# Designing a minibinder against a Thermoproteaceae transposase

A phenylalanine on a short β-strand marks this site on a transposase from Thermoproteaceae, beside a long strand and a helix. Every structure and binding effect described here comes from computation, not experiment.

Target sequence: MESVRSVRRAVAVEVESPPPELSAVEEAYRRIVEEAAVYVAERGRLEREKREELYRRFRELYPLPAQLVQQAMNQGVEVGKSFLEARRDGRVHKPRPEVRRVSIRFAKDS

Starting binder: HEEDEDHYTPTLRFDRRNKNGKPVTTVTFILERPEDSDVPLPPVTAAMVRRTLAEELGIPIPGGVREVVREEQ

Structure prediction before any mutation:
């Protein structure tokens, strides 16, 4: 299945005068997604050794829990692979993916 | 645990704007599952947003939050 339809529930809340950590966390997540996507777009895949190197660097640079760093990297690999597929198909002509907005995913691994 | 781990994906989305010259961020908490899953999604509440921000991201919101949108599909 190339596309899976989904069912959603959502709630939105307003936060006035938000603490700066909200923006910092979102920006950190976005940067990780973008860097991983660019790497995959340029190299074709994210090798285990390089992934471990990037993971350590991101953990040092950004105020994110370990599981969010891992999720951002996974999301970035997905973006990079989709970019390569789209470029191969002639749907995109940019030299690299650009990630402007992100949704932060929480994966629960037991 | 497998039915819980495979049934839905929680995400957060932030939308920043100015409202009457003051910064406001809308935080959207989303639960999503494949359409062909038989397991119902749990209800979502404004309290879950606050808890997720505090517990998963380490960002307590000291004031109250105002629910502005609820989507049930």
């Amino acid at each position: 299945m190339e596309s899976v339809r989904s069912v959603r529930r959502a709630v939105a809340v307003e936060v006035e005068s938000p603490p700066p950590e909200l923006s910092a966390v979102e920006e950190a997540y976005r940067r990780i997604v973008e860097e991983a996507a660019v790497y995959v777009a340029e190299r074709g895949r994210l090798e285990r050794e390089k992934r471990e190197e990037l993971y350590r660097r991101f953990r040092e640079l950004y105020p994110l829990p370990a599981q969010l760093v891992q999720q951002a990297m996974n999301q970035g690999v997905e973006v990079g692979k989709s970019f390569l597929e789209a470029r191969r198909d002639g749907r995109v002509h940019k030299p690299r993916p650009e990630v402007r907005r992100v949704s932060i995913r929480f994966a629960k691994d037991s | 645990h497998e039915e819980d781990e495979d049934h839905y994906t929680p995400t957060l989305r932030f939308d920043r704007r100015n409202k009457n010259g003051k910064p406001v961020t809308t935080v959207t908490f989303i639960l999503e599952r494949p359409e062909d899953s038989d397991v119902p999604l749990p209800p979502v509440t404004a309290a879950m947003v606050r808890r997720t921000l505090a517990e998963e991201l380490g960002i307590p919101i000291p004031g109250g939050v105002r629910e502005v949108v609820r989507e049930e599909q």

The 73-residue binder runs its first strand along the target's I104 and F106, while its second and third strands flank the target's long strand. Its helix also reaches F106. Edited positions always belong to the binder, and each variant is built on the running best and compared with it.

1. P10->M/R16->H/P43->E/I59->V. On the target, P10 pairs its backbone with F106, R16 forms a salt bridge with E26, P43 grazes R9, and I59 lies against E21, L22 and V25. The variant ranks higher and becomes the running best. M10 keeps F106 and reaches the target's K108, H16 hydrogen-bonds to E26, and V59 gives up V25. Methionine may suit a strand better than proline, but no edit is isolated.

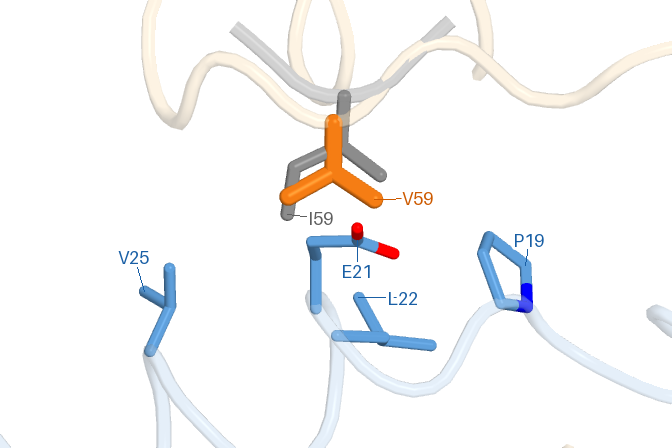
I59->V beside target P19, E21, L22 and V25, with the old side chain gray, the new one orange and the target blue. Only one of the repeated predictions is pictured each time, with dashes for its possible hydrogen bonds; the text counts only contacts that most of the models share.

2. H16->N/R66->F/V68->L. H16 touches the target's E26, R66 holds its E14 by backbone pairing and a salt bridge, and V68 pairs with its A12. Predicted affinity is lower. N16 retains the hydrogen bond, but the pose shifts and both backbone pairings disappear, suggesting that larger hydrophobic side chains do not make up for a loosened third strand.

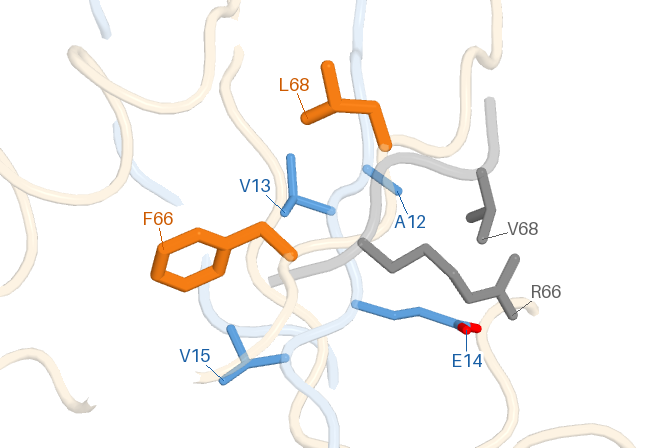
V68->L and R66->F near target A12, V13, E14 and V15, with the old binder overlaid on the new pose.

3. T25->F/I30->Q/P42->D/E72->W. T25 rests on the target's P18 and L22, and I30 on its R8, while P42 and E72 engage its R9 through a backbone hydrogen bond and a salt bridge, respectively. The calculation strongly disfavors this variant. F25 and Q30 add contacts, but D42 lets go and W72 moves to the target's A10. Losing those bonds to R9 may contribute.

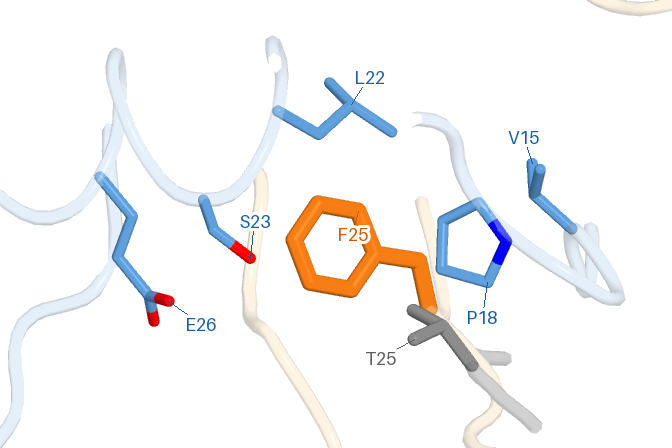
T25->F among target V15, P18, L22, S23 and E26.

4. M10->Q. M10 pairs with the target's F106 and lies against F106 and K108. This single edit is expected to reduce affinity sharply. Q10 finds no stable partner, the pose shifts, and binder L12 loses the target's I104 and F106. Glutamine is about methionine's size but polar, so this end of the strand probably depends on nonpolar contact with the phenylalanine.

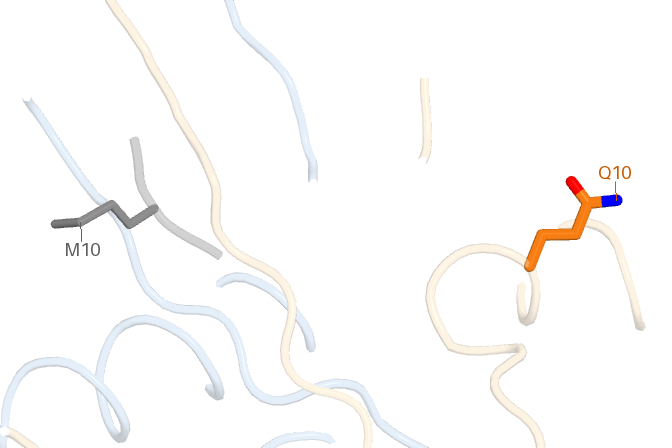
M10->Q, with the old binder overlaid on the new pose and no target residue near enough to draw.

5. P34->Q. P34, on the second strand, only brushes the target's R5 and S6. Predicted affinity is essentially unchanged, so proline stays. Glutamine is just as peripheral, which probably explains the indifference.

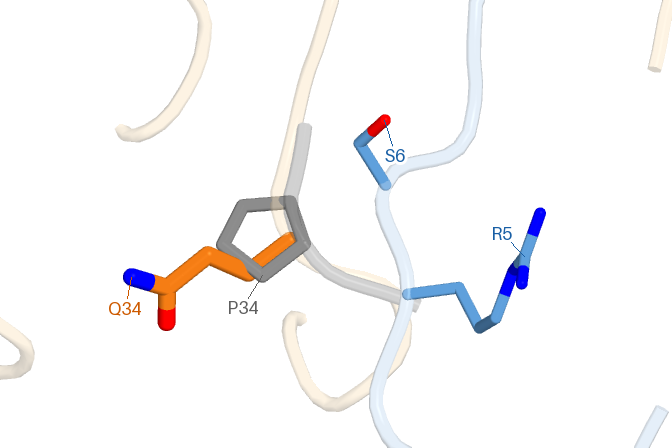
P34->Q near target R5 and S6.

6. E71->L. E71, on the third strand, pairs its backbone with the target's A10. The variant ranks about level and is not kept. Leucine preserves the pairing, suggesting that the main chain does the work here.

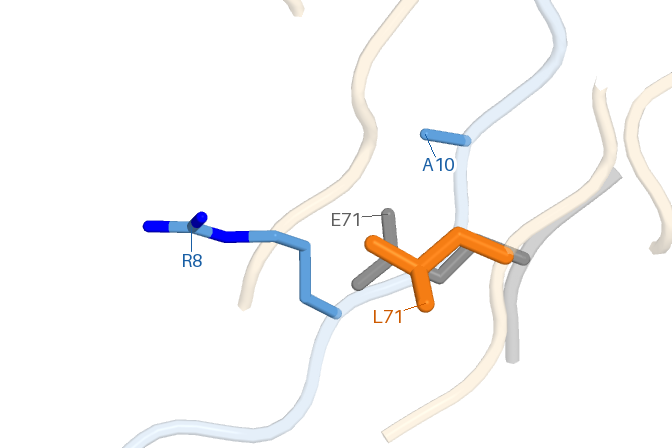
E71->L near target R8 and A10.

7. P23->M/E32->H/L57->D/V69->W. On the target, P23 pairs with S17, E32 hydrogen-bonds to S6, L57 nestles against V25 and L68, and V69 pairs with A12. The result ranks far lower. M23 and W69 keep their pairings, but H32 loses S6 and D57 has no lasting contact. A charge facing a hydrophobic patch is a plausible cause, though the edits are not separated.

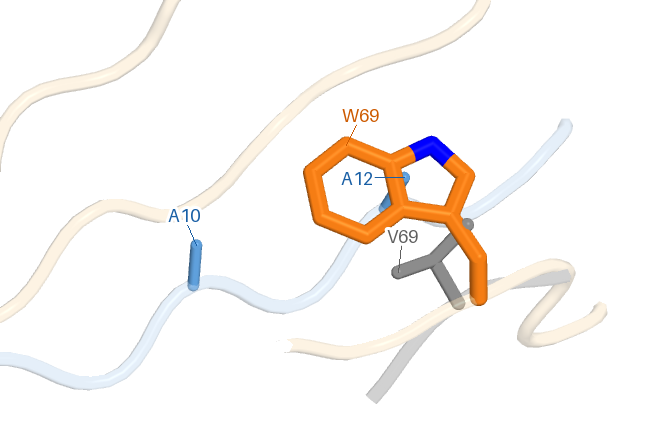
V69->W beside target A10 and A12.

8. Y8->W. Y8, early in the first strand, touches and hydrogen-bonds to the target's K108. The edit is expected to enhance affinity and joins the running best. W8 lies against K108 and now pairs with it backbone to backbone. The broad indole may cover lysine's hydrocarbon stem and help extend the shared sheet.

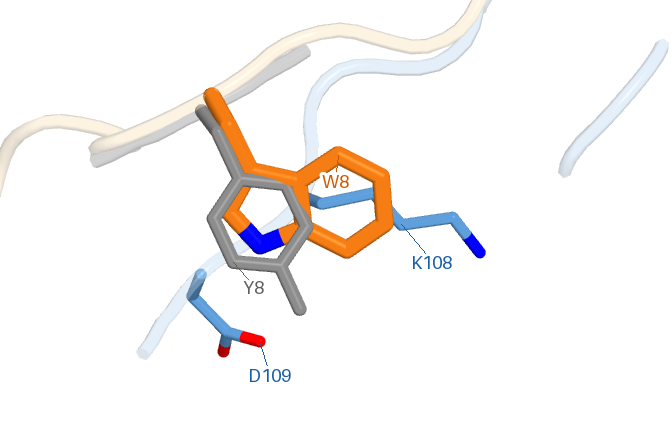
Y8->W beside target K108 and D109.

9. T25->I/E32->Y/P34->F/L57->I. On the target, T25 meets V15, P18 and L22, E32 bonds to S6, P34 skims R5 to V7, and L57 touches V25, L68 and I104. Predicted affinity is much lower. I25 keeps its partners and F34 stays marginal, while Y32 trades S6 for R8 and I57 loses I104. Isoleucine's branching may fit the helix poorly, but these modest contact changes do not clearly explain so large a drop.

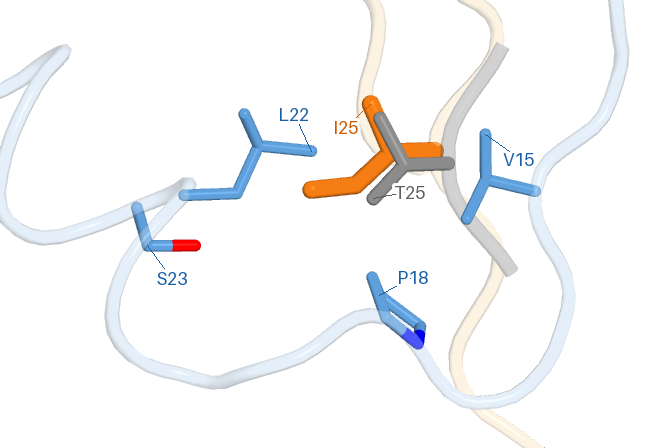
T25->I among target V15, P18, L22 and S23.

10. D6->V/P34->D/V69->E. D6, in a loop, touches the target's K108, P34 remains at the fringe, and V69 pairs with and rests on the target's A12. The calculation favors the variant, and all three edits are carried forward. V6 settles on the target's A107, D34 makes little contact, and E69 keeps only the backbone pairing. Added negative charge near the arginine-rich long strand may help, as may the new nonpolar contact.

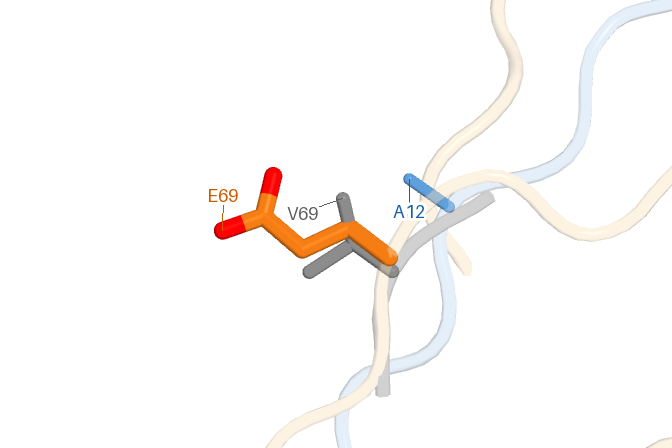
V69->E beside target A12.

11. H16->F/T28->N/E56->F. H16 hydrogen-bonds to the target's E26, T28 grazes its V11 and A12, and E56 touches its F106 while forming a salt bridge with K108. This combination ranks lower. F16 spreads over the target's L22, S23 and E26, N28 stays marginal, and F56 keeps F106. The lost hydrogen bond and salt bridge may outweigh the added hydrophobic surface.

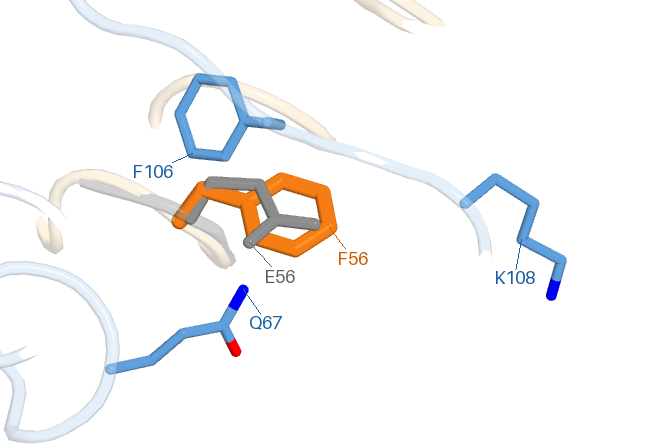
E56->F near target Q67, F106 and K108.

12. E32->D. E32 touches and hydrogen-bonds to the target's S6. The calculation has no clear preference, and glutamate remains. The shorter acid leaves S6 for the target's R8, so the S6 bond appears dispensable, at least when the charge is retained.

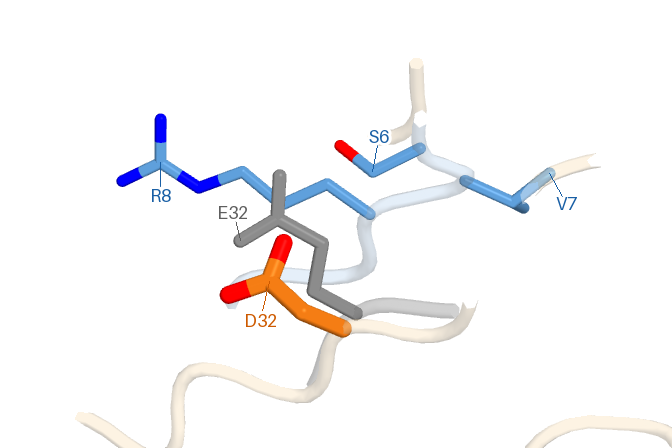
E32->D near target S6, V7 and R8.

13. W8->V/L12->V/R33->W/R70->K. On the target, W8 holds K108, L12 pairs with I104 and touches F106, R33 pairs with V7, and R70 rests on V11 near the like-charged R9. These edits are expected to reduce affinity greatly. V12 and W33 keep their pairings and K70 retains little contact, while V8 and its binder neighbors V6 and H7 largely release the target's A107 to D109. Fraying of the first strand is a likely contributor.

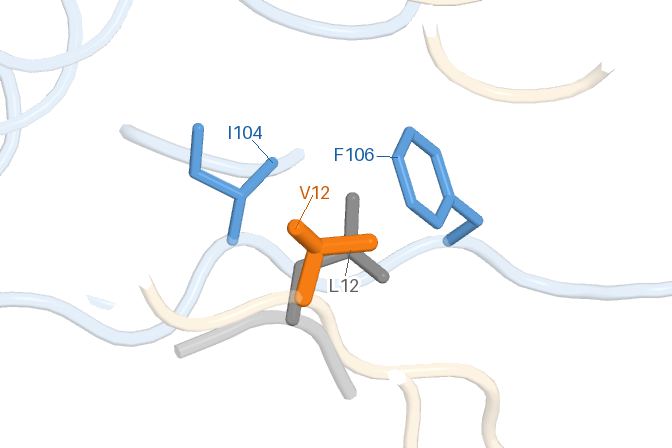
L12->V beside target I104 and F106.

14. L12->I/E56->R/E69->P. L12 and E56 both touch the target's F106, E56 also bridges to its K108, and E69 pairs with its A12. The variant is disfavored by the calculation. I12 keeps its contacts, but R56 forfeits the salt bridge, and P69, lacking an amide hydrogen, loses the pairing. Either loss could be responsible.

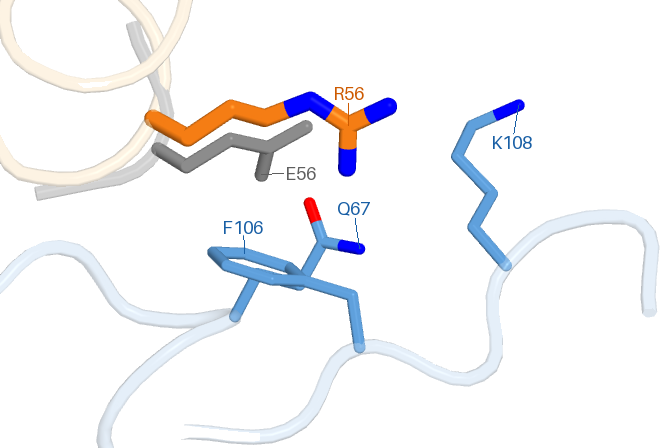
E56->R near target Q67, F106 and K108.

15. R70->Y. R70 lies on the target's V11, close to the positive charge of its R9. Predicted affinity falls. Tyrosine removes the like-charge pair but moves onto the target's A10 and A12, and binder L41 and E69 lose backbone hydrogen bonds to the target. The ring seems to disturb its neighbors more than the charge relief helps.

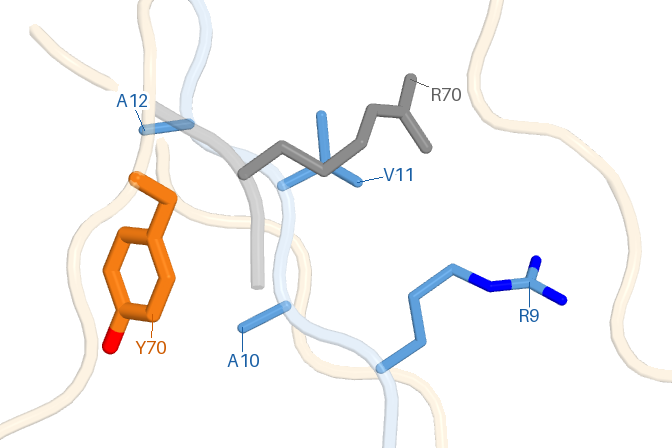
R70->Y near target R9, A10, V11 and A12.

16. P60->R. P60, in the loop after the helix, only skims the target's P19. The edit ranks lower. Arginine makes the same faint contact, so the interface offers no explanation. Proline may stiffen the loop that positions binder V59 and I61.

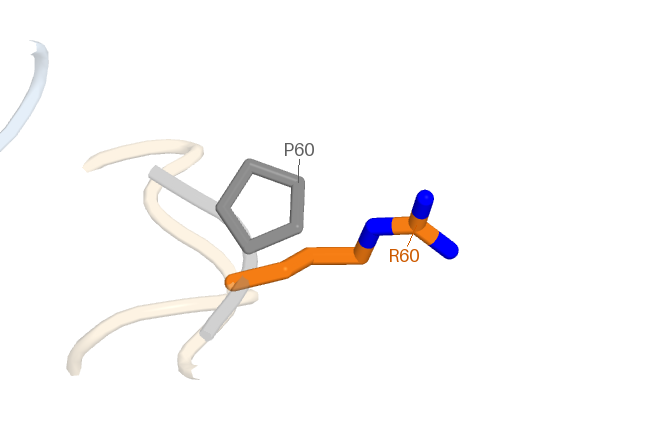
P60->R, with no target residue within drawing range.

17. Q73->I. The terminal Q73 pairs its backbone with the target's R8. Predicted affinity stays about the same, and the edit is not adopted. Isoleucine makes the same pairing, so the side chain probably matters little.

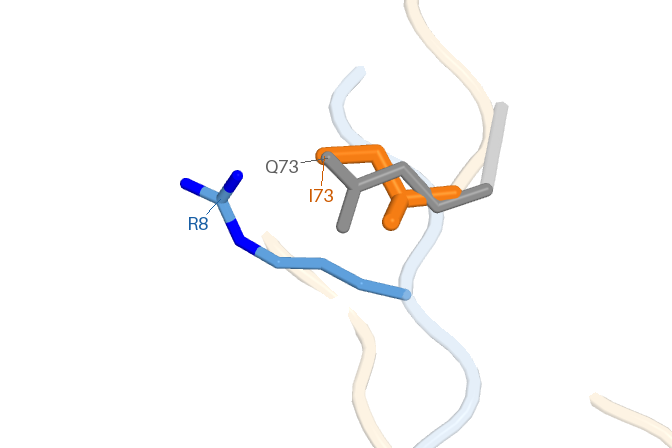
Q73->I beside target R8.

18. W8->P/T26->V/E35->S. W8 pairs with the target's K108, T26 brushes its A12 to E14, and E35 pairs with its R5. The calculation disfavors this set. V26 and S35 behave like their predecessors, whereas P8 detaches and binder V6 and H7 lose their hold on the target's A107 to D109. Proline probably interrupts the strand pairing.

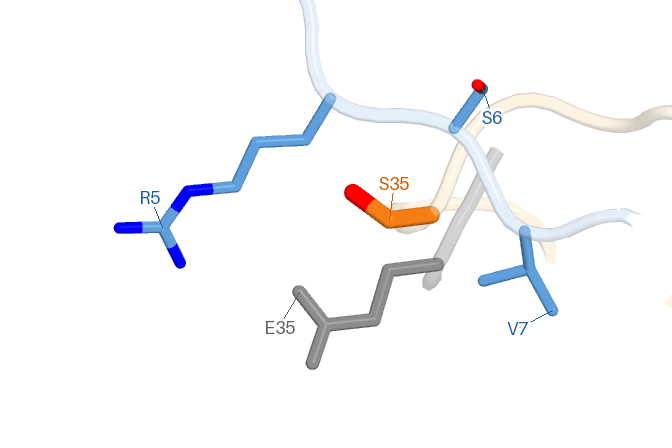
E35->S beside target R5, S6 and V7.

The best design overall is variant 10, which ranks far higher than the start and has a confidently predicted interface. It carries D6->V/Y8->W/P10->M/R16->H/P34->D/P43->E/I59->V/V69->E.

Final binder: HEEDEVHWTMTLRFDHRNKNGKPVTTVTFILERDEDSDVPLPEVTAAMVRRTLAEELGVPIPGGVREVEREEQ

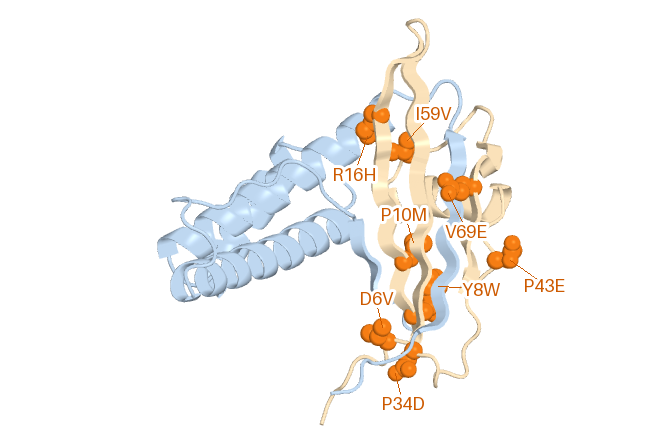
The whole final complex, with the target pale blue, the binder pale orange and side chains that differ from the start as orange spheres.

The predictions favor a binder that extends the target's strands through backbone pairing, along R5 to E16 and I104 to K108. The clearest side-chain preferences, each supported by a single edit, are tryptophan at binder position 8 against the target's K108, nonpolar methionine at 10 against F106, arginine over tyrosine at 70, and proline over arginine at 60.

Combined edits give weaker support for leucine at binder position 57 against the target's V25 and L68, a hydrogen-bond donor at 16 for E26, and acids at 56 and 72 for K108 and R9. Binder positions 34, 71 and 73 tolerate the substitutions tried alone, as does 32 with a shorter acid. The calculations argue against polar or charged groups on the hydrophobic contacts at 10 and probably 57, new prolines in paired strands, and added bulk that costs a salt bridge or backbone hydrogen bond.